# Shaping a minibinder against a mycobacterial aminotransferase

The starting design is a 74-residue minibinder set against adenosylmethionine-8-amino-7-oxononanoate aminotransferase, a biotin-synthesis enzyme from Mycobacteriales.

Target: MLRQAEVVVGRQIQFGADRRARVRGIEAGLREGLEPARSLPAVADVRVLGAIGVIEMAQPVDVPVATAAAMEHGIWLRPFRNLVYAMPPYICTQEEIGRITSAMVAVARALT

Starting design: RRYSPLVTVEVNGEPFLQAVHSPEDYDAFFEALPDLDEALEALGEEGRLEFVDIYIEQGREAAEAYLRRELAAR

Predicted starting complex, target first:
């Protein structure tokens, strides 16, 4: 069941409780996976709230460099100003969250 | 039944994980923040979206200051 969650909003599923548990799991995965970015000298801040993960760079993001690095990791993301951030859909698995955060850290390294 | 957006997007026929939110995920995000739930609910949808924008761009302290200002004005 929890596993039927299916990528669809279910009328028969106790949807709110399953979504909260998924988002809390995503939050934990983002906190763990983004932590290495804190040690990079070009990174000004790392922050996570629910399914929002942000790496804030000290300088504006070089978008072509960031996009290429993310795509090498199989991730599609769109930087904005100084920010490399993601808000993964709540149905992402922990393995997918790990891939997303590894890509974000790789992007931050490529921008250093 | 309503779905959140897919986790995978195709670019030139290759699959990529989507790391950027869609508007449809905001409902799931806000439902999962019960410690802020009553305050964020009181803001209304536009205020909640503004809270998220401030959080992403400026951080938690700025977002909470916005929340406090908006609730005090009501």
């Amino acid at each position: 069941m929890l596993r039927q969650a299916e990528v669809v909003v279910g009328r028969q599923i106790q949807f709110g409780a399953d979504r909260r548990a998924r988002v809390r799991g995503i939050e934990a995965g983002l906190r763990e996976g983004l932590e290495p970015a804190r040690s990079l000298p070009a990174v000004a801040d790392v922050r996570v709230l629910g399914a929002i993960g942000v790496i804030e760079m000290a300088q504006p993001v070089d978008v072509p460099v960031a996009t290429a690095a993310a795509m090498e990791h199989g991730i599609w993301l769109r930087p904005f100003r100084n920010l490399v951030y993601a808000m993964p859909p709540y149905i992402c698995t922990q393995e997918e969250i790990g891939r997303i955060t590894s890509a974000m850290v790789a992007v931050a390294r490529a921008l250093t | 039944r309503r779905y959140s957006p897919l986790v995978t997007v195709e670019v030139n026929g290759e699959p990529f994980l989507q790391a950027v939110h869609s508007p449809e995920d905001y409902d799931a995000f806000f439902e999962a923040l019960p410690d802020l739930d009553e305050a964020l609910e009181a803001l209304g949808e536009e205020g909640r979206l503004e809270f998220v924008d401030i959080y992403i761009e400026q951080g938690r302290e700025a977002a909470e200051a916005y929340l406090r200002r908006e609730l005090a004005a009501r």

The binder's second strand and following loop lie along the target: Leu17, Ala19 and His21 make backbone hydrogen bonds in the region of target Gly74, Trp76 and Met87. Its first and third helices cover a hydrophobic patch around target Leu49 and Ile52, bordered by arginines.

All structures and effects on binding here are computational calls on a modelled interface, not measurements. Each design is compared with its parent, the best so far. Changes are always to the binder, and target residues are labelled as such.

## Design 1

What would you expect from tryptophan in place of Tyr3, asparagine in place of Asp25, glutamine in place of Phe51 and tyrosine in place of Arg60?

Prediction: Expect weaker binding, so the parent stays.

In the parent, Asp25 rests on target Pro89 and Phe51 on target Leu49, while Tyr3 and Arg60 only graze the surface. The variant cannot be placed reliably. Polar glutamine may suit a leucine neighbour poorly, but no change can be singled out.

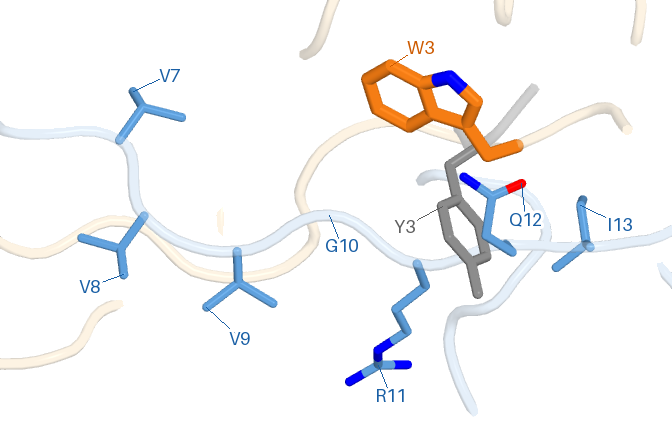
Tryptophan in place of Tyr3 near target residues Val7 to Ile13, with the old side chain gray, the new one orange and the target's residues blue. Throughout, dashed lines are the polar contacts of just the one model drawn; a bond that most other predictions lack is treated as absent in the text.

## Design 2

Would you keep or drop a variant with aspartate in place of Val7 and isoleucine in place of Phe29?

Prediction: Keep it; modelled binding improves, and this becomes the parent.

In the first helix, Phe29 lay against target Leu49, Gly50, Ile52 and Met87; Ile29 sits on target Ala51 and Ile52. Asp7 gives up valine's loop contact with target Ile91, the binder shifts, and Glu31 loses its salt bridge to target Arg19. These losses do not explain the gain, though the smaller isoleucine may let the helix settle better.

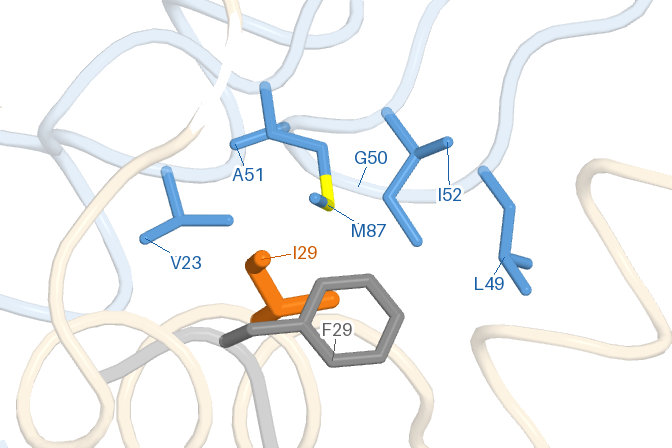
Isoleucine in place of Phe29, with target Leu49, Ala51, Ile52 and Met87.

## Design 3

Do valine in place of Ile29 and tyrosine in place of Ile56 give better affinity than the parent has?

Prediction: No, far poorer affinity. Both are discarded.

Both isoleucines meet target Ile52, and Ile56, in the third helix, also reaches target Val54 and Tyr85. No trustworthy pose emerges for the variant. Valine may underfill this patch, or tyrosine may crowd it.

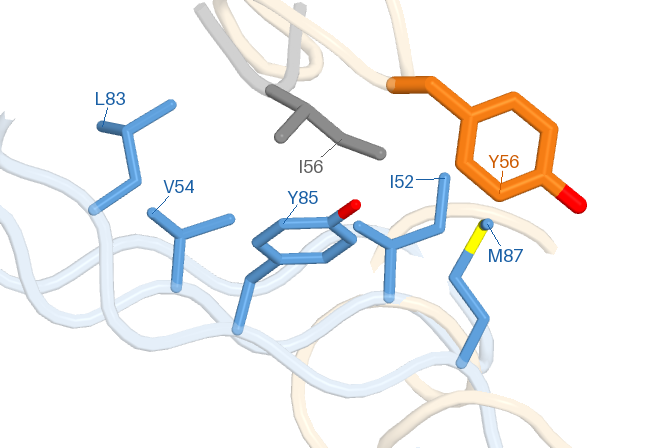
Tyrosine in place of Ile56, laid onto the parent's pose beside target Ile52, Val54 and Tyr85.

## Design 4

How does the binder fare with tryptophan in place of each of His21, Glu31, Ala32 and Tyr55?

Prediction: It binds more weakly than the parent, which stays.

Trp21 still touches target Met87 but loses histidine's hydrogen bonds to the target backbone. Trp55 keeps its packing but loses tyrosine's bond to the backbone of target Val48. Trp31 gains packing on target Phe15, Arg19 and Arg20, while Trp32 leaves alanine's contact with target Val23. The added bulk apparently fails to repay what it displaces.

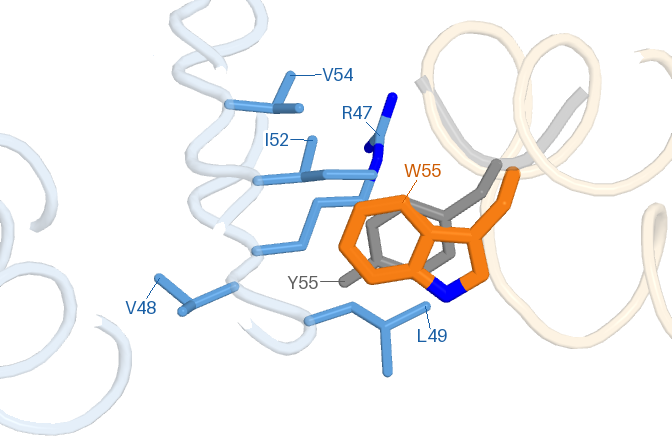
Tryptophan in place of Tyr55, with target Arg47, Val48, Leu49 and Ile52.

## Design 5

What would you expect from lysine in place of Arg2 and serine in place of Ala19?

Prediction: Expect weaker binding. Neither is carried forward.

Position 2 has no lasting target contact either way. Ala19 pairs its backbone with target Trp76 and Met87, whereas Ser19 only brushes target Met87 and Pro89 in a shifted pose. That makes serine the likelier cause: even a small polar group may disturb this close fit.

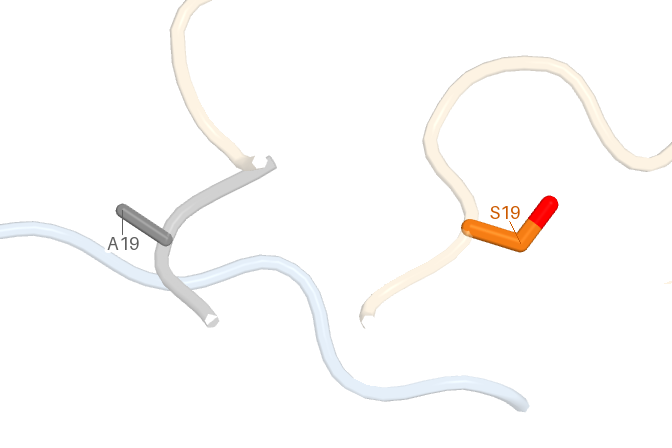
Serine in place of Ala19, with the old binder laid onto the new pose and no target residue near enough to draw.

## Design 6

Would you keep tyrosine in place of Glu24, leucine in place of Ala28, methionine in place of Val52 and threonine in place of Glu57?

Prediction: Either way; computed binding is about the same, and the parent stays.

As the pose shifts, Leu28 trades alanine's contacts with target Arg19 and Tyr90 for target Ala51 and Met87. Met52 meets target Ile52 as valine did, and position 24 remains unengaged. Thr57 loses the salt bridge to target Arg81, while Glu31 gains one to target Arg20. Gains and losses seem to cancel.

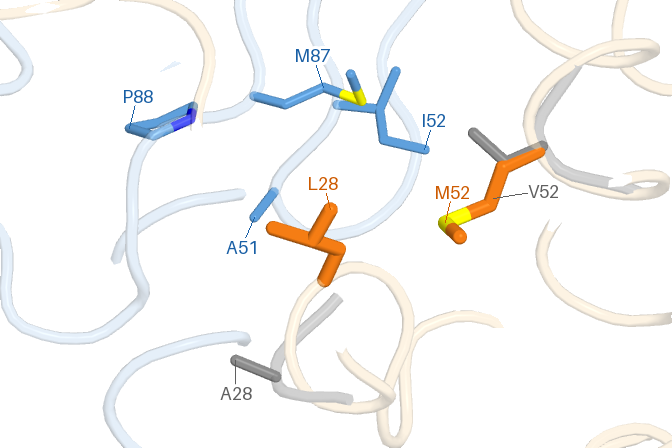
Leucine in place of Ala28 and methionine in place of Val52 near target Ala51, Ile52 and Met87, with the old binder laid onto the new pose.

## Design 7

Do isoleucine in place of Leu17 and glutamate in place of Ala19 improve affinity?

Prediction: No, far poorer affinity. The parent stays.

Both original residues bond to the backbone of target Trp76, and Leu17 also nestles against target Ile75 and Ile100. The variant finds no dependable pose. Isoleucine branches nearer the backbone and glutamate brings length and charge; either could upset the pairing.

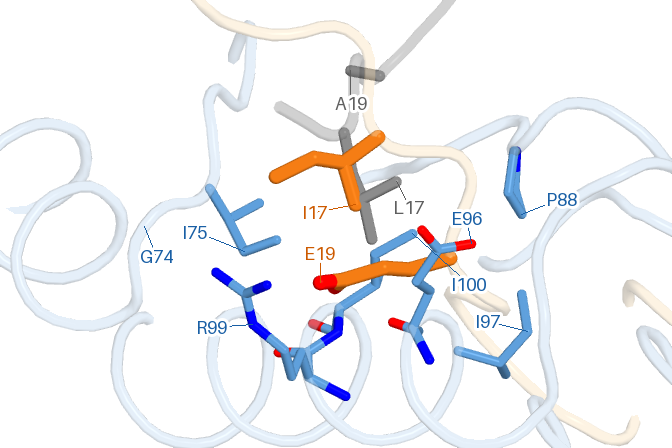
Glutamate in place of Ala19 and isoleucine in place of Leu17, laid onto the parent's pose near target Ile75, Pro88 and Ile100.

## Design 8

How does a variant with arginine in place of Ala32 and aspartate in place of Gln58 compare?

Prediction: It binds more weakly and is set aside.

Arg32 keeps alanine's contact with target Val23, adds target Arg24 and Gly50, and forms a salt bridge with target Glu27. Position 58 only skims target Arg47, before and after. The contacts do not explain the decline, and a new salt bridge evidently guarantees nothing.

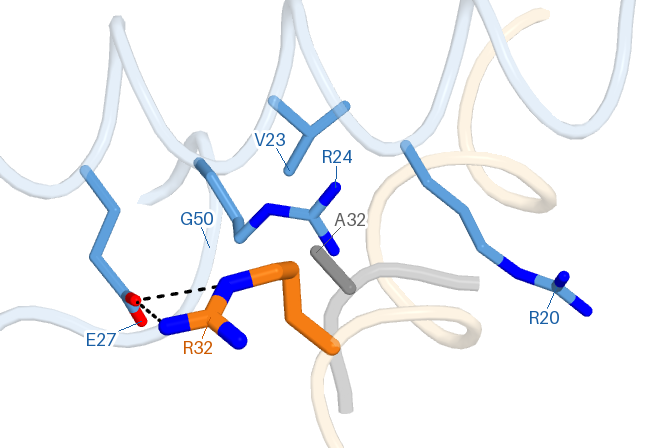
Arginine in place of Ala32, with target Val23, Arg24 and Glu27.

## Design 9

What would you expect from histidine in place of Leu17 and phenylalanine in place of Leu33?

Prediction: Expect weaker binding. The parent is retained.

Phe33 extends leucine's contact with target Leu49 to target Glu27 and Gly50. His17, however, loses the packing on target Ile75 and Ile100, and the shifted binder no longer pairs with target Trp76 at position 17 or 19. With Design 7, this suggests that the strand needs leucine's shape as well as its hydrophobicity.

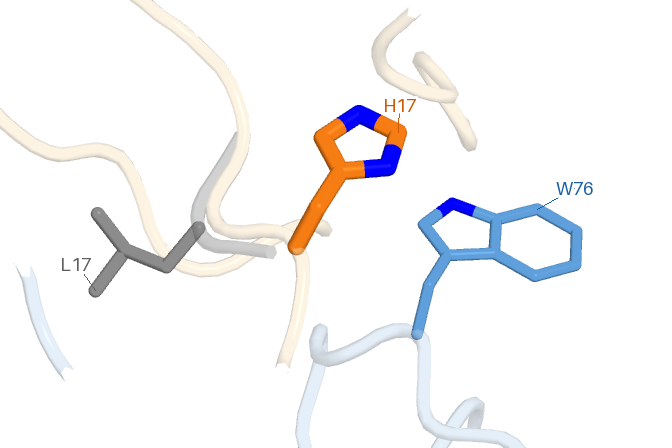
Histidine in place of Leu17 near target Trp76, with the old binder laid onto the new pose.

## Design 10

Would you keep alanine in place of Val20, glycine in place of Asp25, methionine in place of Ala28 and phenylalanine in place of Tyr55?

Prediction: Keep them; modelled binding improves, giving a new parent.

Met28 leaves target Arg19 and spans target Val23, Ala51 and Tyr90, a surface suited to a flexible, nonpolar chain. Phe55 packs on target Val48, replacing tyrosine's hydrogen bond there. Ala20 and Gly25 touch only lightly, like their predecessors, but their small size may permit the shift that pairs Ser22 with the backbone of target Met87. The credit belongs to the set.

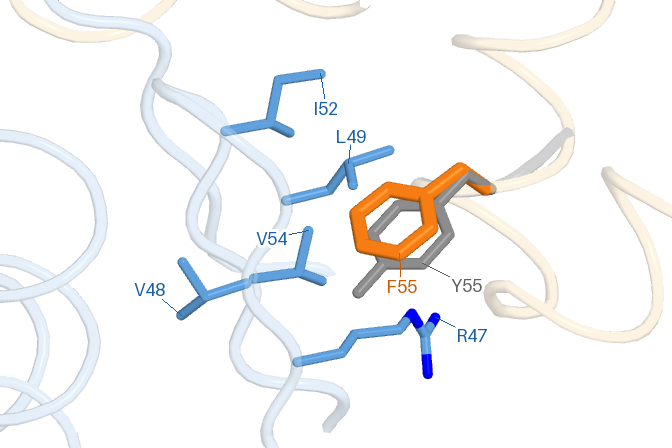
Phenylalanine in place of Tyr55, with target Arg47, Val48, Leu49 and Ile52.

## Design 11

Do phenylalanine in place of Leu6, isoleucine in place of Glu31, lysine in place of Arg48 and asparagine in place of Phe51 raise affinity?

Prediction: No, much poorer affinity. None is kept.

Phe6 adds target Cys92 and Ile100 to its loop contacts, but Ile31 cannot keep glutamate's salt bridge to target Arg19. Asn51 loses a faint touch on target Leu49, position 48 stays unengaged, and Ser22's backbone bond disappears. Removing an acid beside arginines may contribute, although Design 2 improved while losing that bridge.

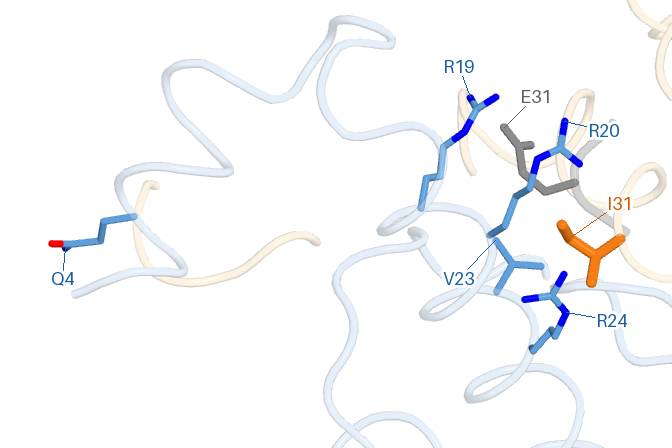
Isoleucine in place of Glu31, with target Arg19, Arg20 and Val23.

## Design 12

How does the binder fare with asparagine in place of Gln18 and proline in place of His21?

Prediction: It binds more tightly and becomes the parent.

His21 had only slight contact in the parent, whereas Pro21 packs against target Arg78, Tyr85 and Met87. Asn18 remains peripheral, near target Trp76. Ser22 loses its backbone bond, but Phe16 gains packing on target Ile75 and Leu17 on target Ile100. Proline's compact ring may both fit the surface and stiffen the loop, though asparagine could also help.

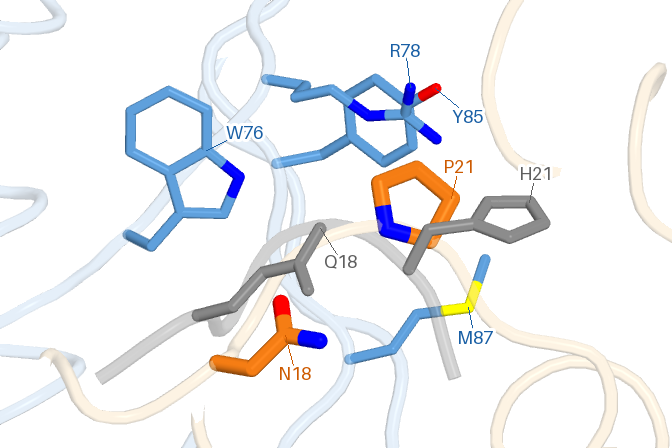
Proline in place of His21 and asparagine in place of Gln18, with target Trp76, Arg78, Tyr85 and Met87.

## Design 13

What would you expect from tryptophan in place of both Asp7 and Phe55?

Prediction: Expect much weaker binding. The parent stays.

Trp7 meets target Pro89 and Ile91, just as aspartate now does. Trp55 loses phenylalanine's contact with target Ile52, and Glu31's salt bridge to target Arg20 also goes. Since Design 4 also declined with Trp55, the double ring may be too large here, though neither design isolates it.

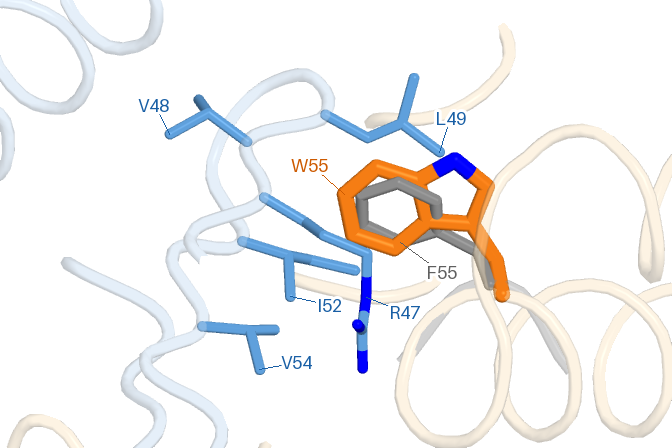
Tryptophan in place of Phe55, with target Arg47, Leu49 and Ile52.

## Design 14

Would you keep leucine in place of Pro21 and methionine in place of Leu33?

Prediction: Drop them; computed binding suffers.

Leu21 retains target Met87 but loses target Arg78 and Tyr85. Met33 rests on target Leu49 as leucine did, although Ile29 and Arg60 slip off that residue. Hydrophobicity alone seems insufficient at position 21, where proline's shape probably matters.

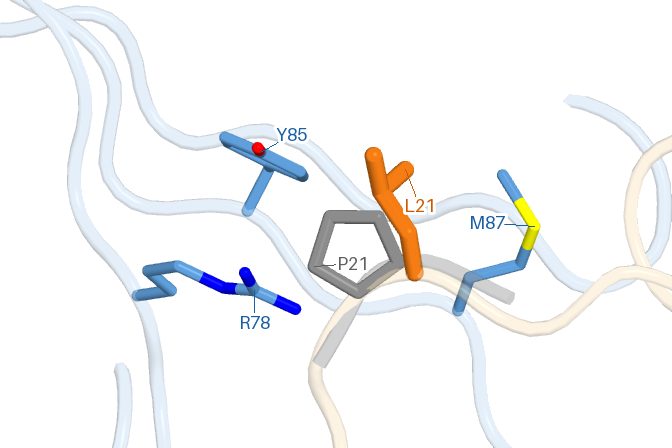
Leucine in place of Pro21, with target Arg78, Tyr85 and Met87.

## Design 15

Do alanine in place of Asn18 and glycine in place of Ala20 give better affinity?

Prediction: No, poorer affinity. The parent stands.

In the parent, Ala20 bonds to the backbone of target Trp76 and packs on target Arg78. Gly20 does neither, and Ala18 keeps only a glancing contact with target Trp76. Glycine removes a methyl group and frees the backbone, which plausibly loosens the loop.

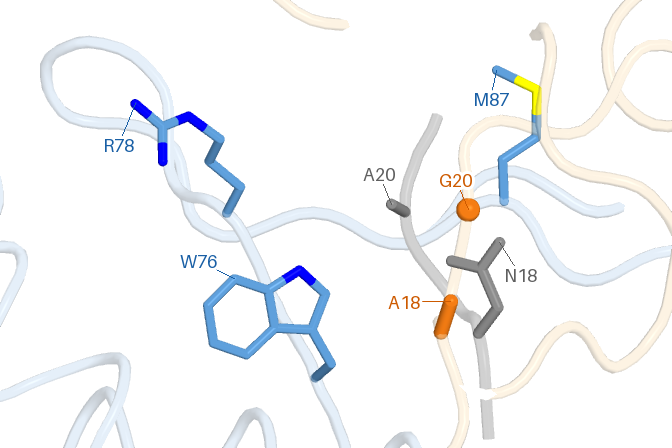
Glycine in place of Ala20 and alanine in place of Asn18, with target Trp76, Arg78 and Met87.

## Design 16

How does a variant with tyrosine in place of Phe16 and proline in place of Ala32 compare?

Prediction: It binds more weakly, so the parent stays.

Tyr16 keeps the contacts with target Met71, Gly74 and Ile75 and adds target Trp76. Pro32 presses on target Glu27, Leu49 and Gly50, which alanine only grazed. Yet Phe55 loses target Ile52, and Arg60 loses target Leu49. Proline may distort the end of the first helix, or tyrosine's hydroxyl may sit poorly on a nonpolar surface.

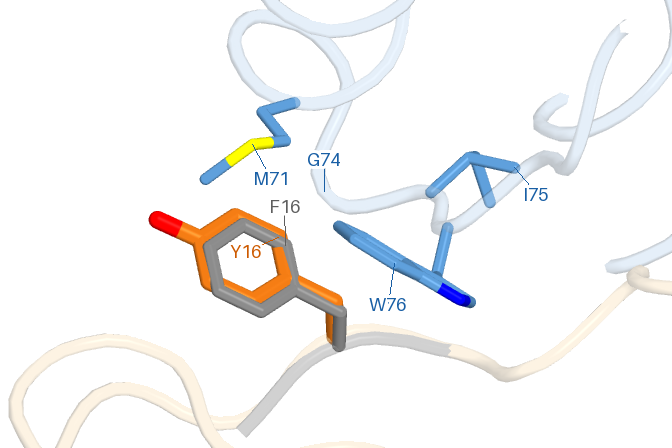
Tyrosine in place of Phe16, with target Met71, Gly74, Ile75 and Trp76.

## What this target wants

The best overall is Design 12, which also carries the changes from Designs 2 and 10. It is predicted to bind far better than the start, with a confidently modelled interface.

Final design: RRYSPLDTVEVNGEPFLNAAPSPEGYDMIFEALPDLDEALEALGEEGRLEFVDIFIEQGREAAEAYLRRELAAR

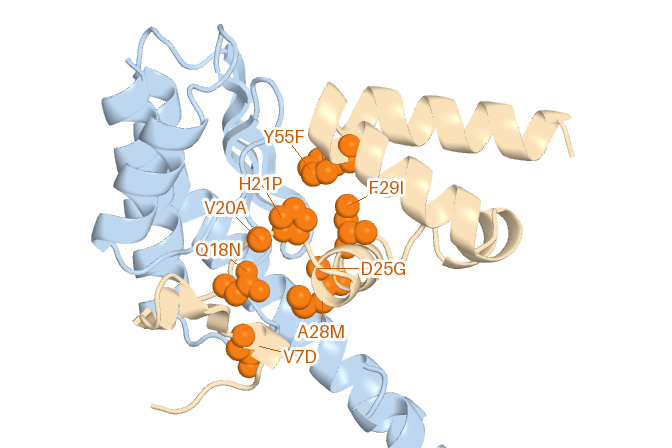
The final complex, with the target pale blue, the binder pale orange and the side chains that differ from the start as orange spheres.

The predictions favor backbone pairing along target Gly74, Trp76 and Met87, supported by the binder's Phe16 and Leu17, small alanines at 19 and 20, and a compact proline at 21. On the helices, they favor moderately sized hydrophobic side chains: Met28 across target Val23 and Tyr90, and Ile29, Leu33, Phe55 and Ile56 over target Leu49 and Ile52. At the rim, the binder's Glu31, Asp37 and Glu57 complement target Arg19, Arg20 and Arg81, though individual salt bridges appear less decisive.

They disfavor polar residues at binder positions 17 and 19, branching near the backbone at 17, glycine at 20, anything larger than alanine at 32, and tryptophan at 55. Because every change came with others, these preferences remain inferences, but they consistently favor close fit over added bulk.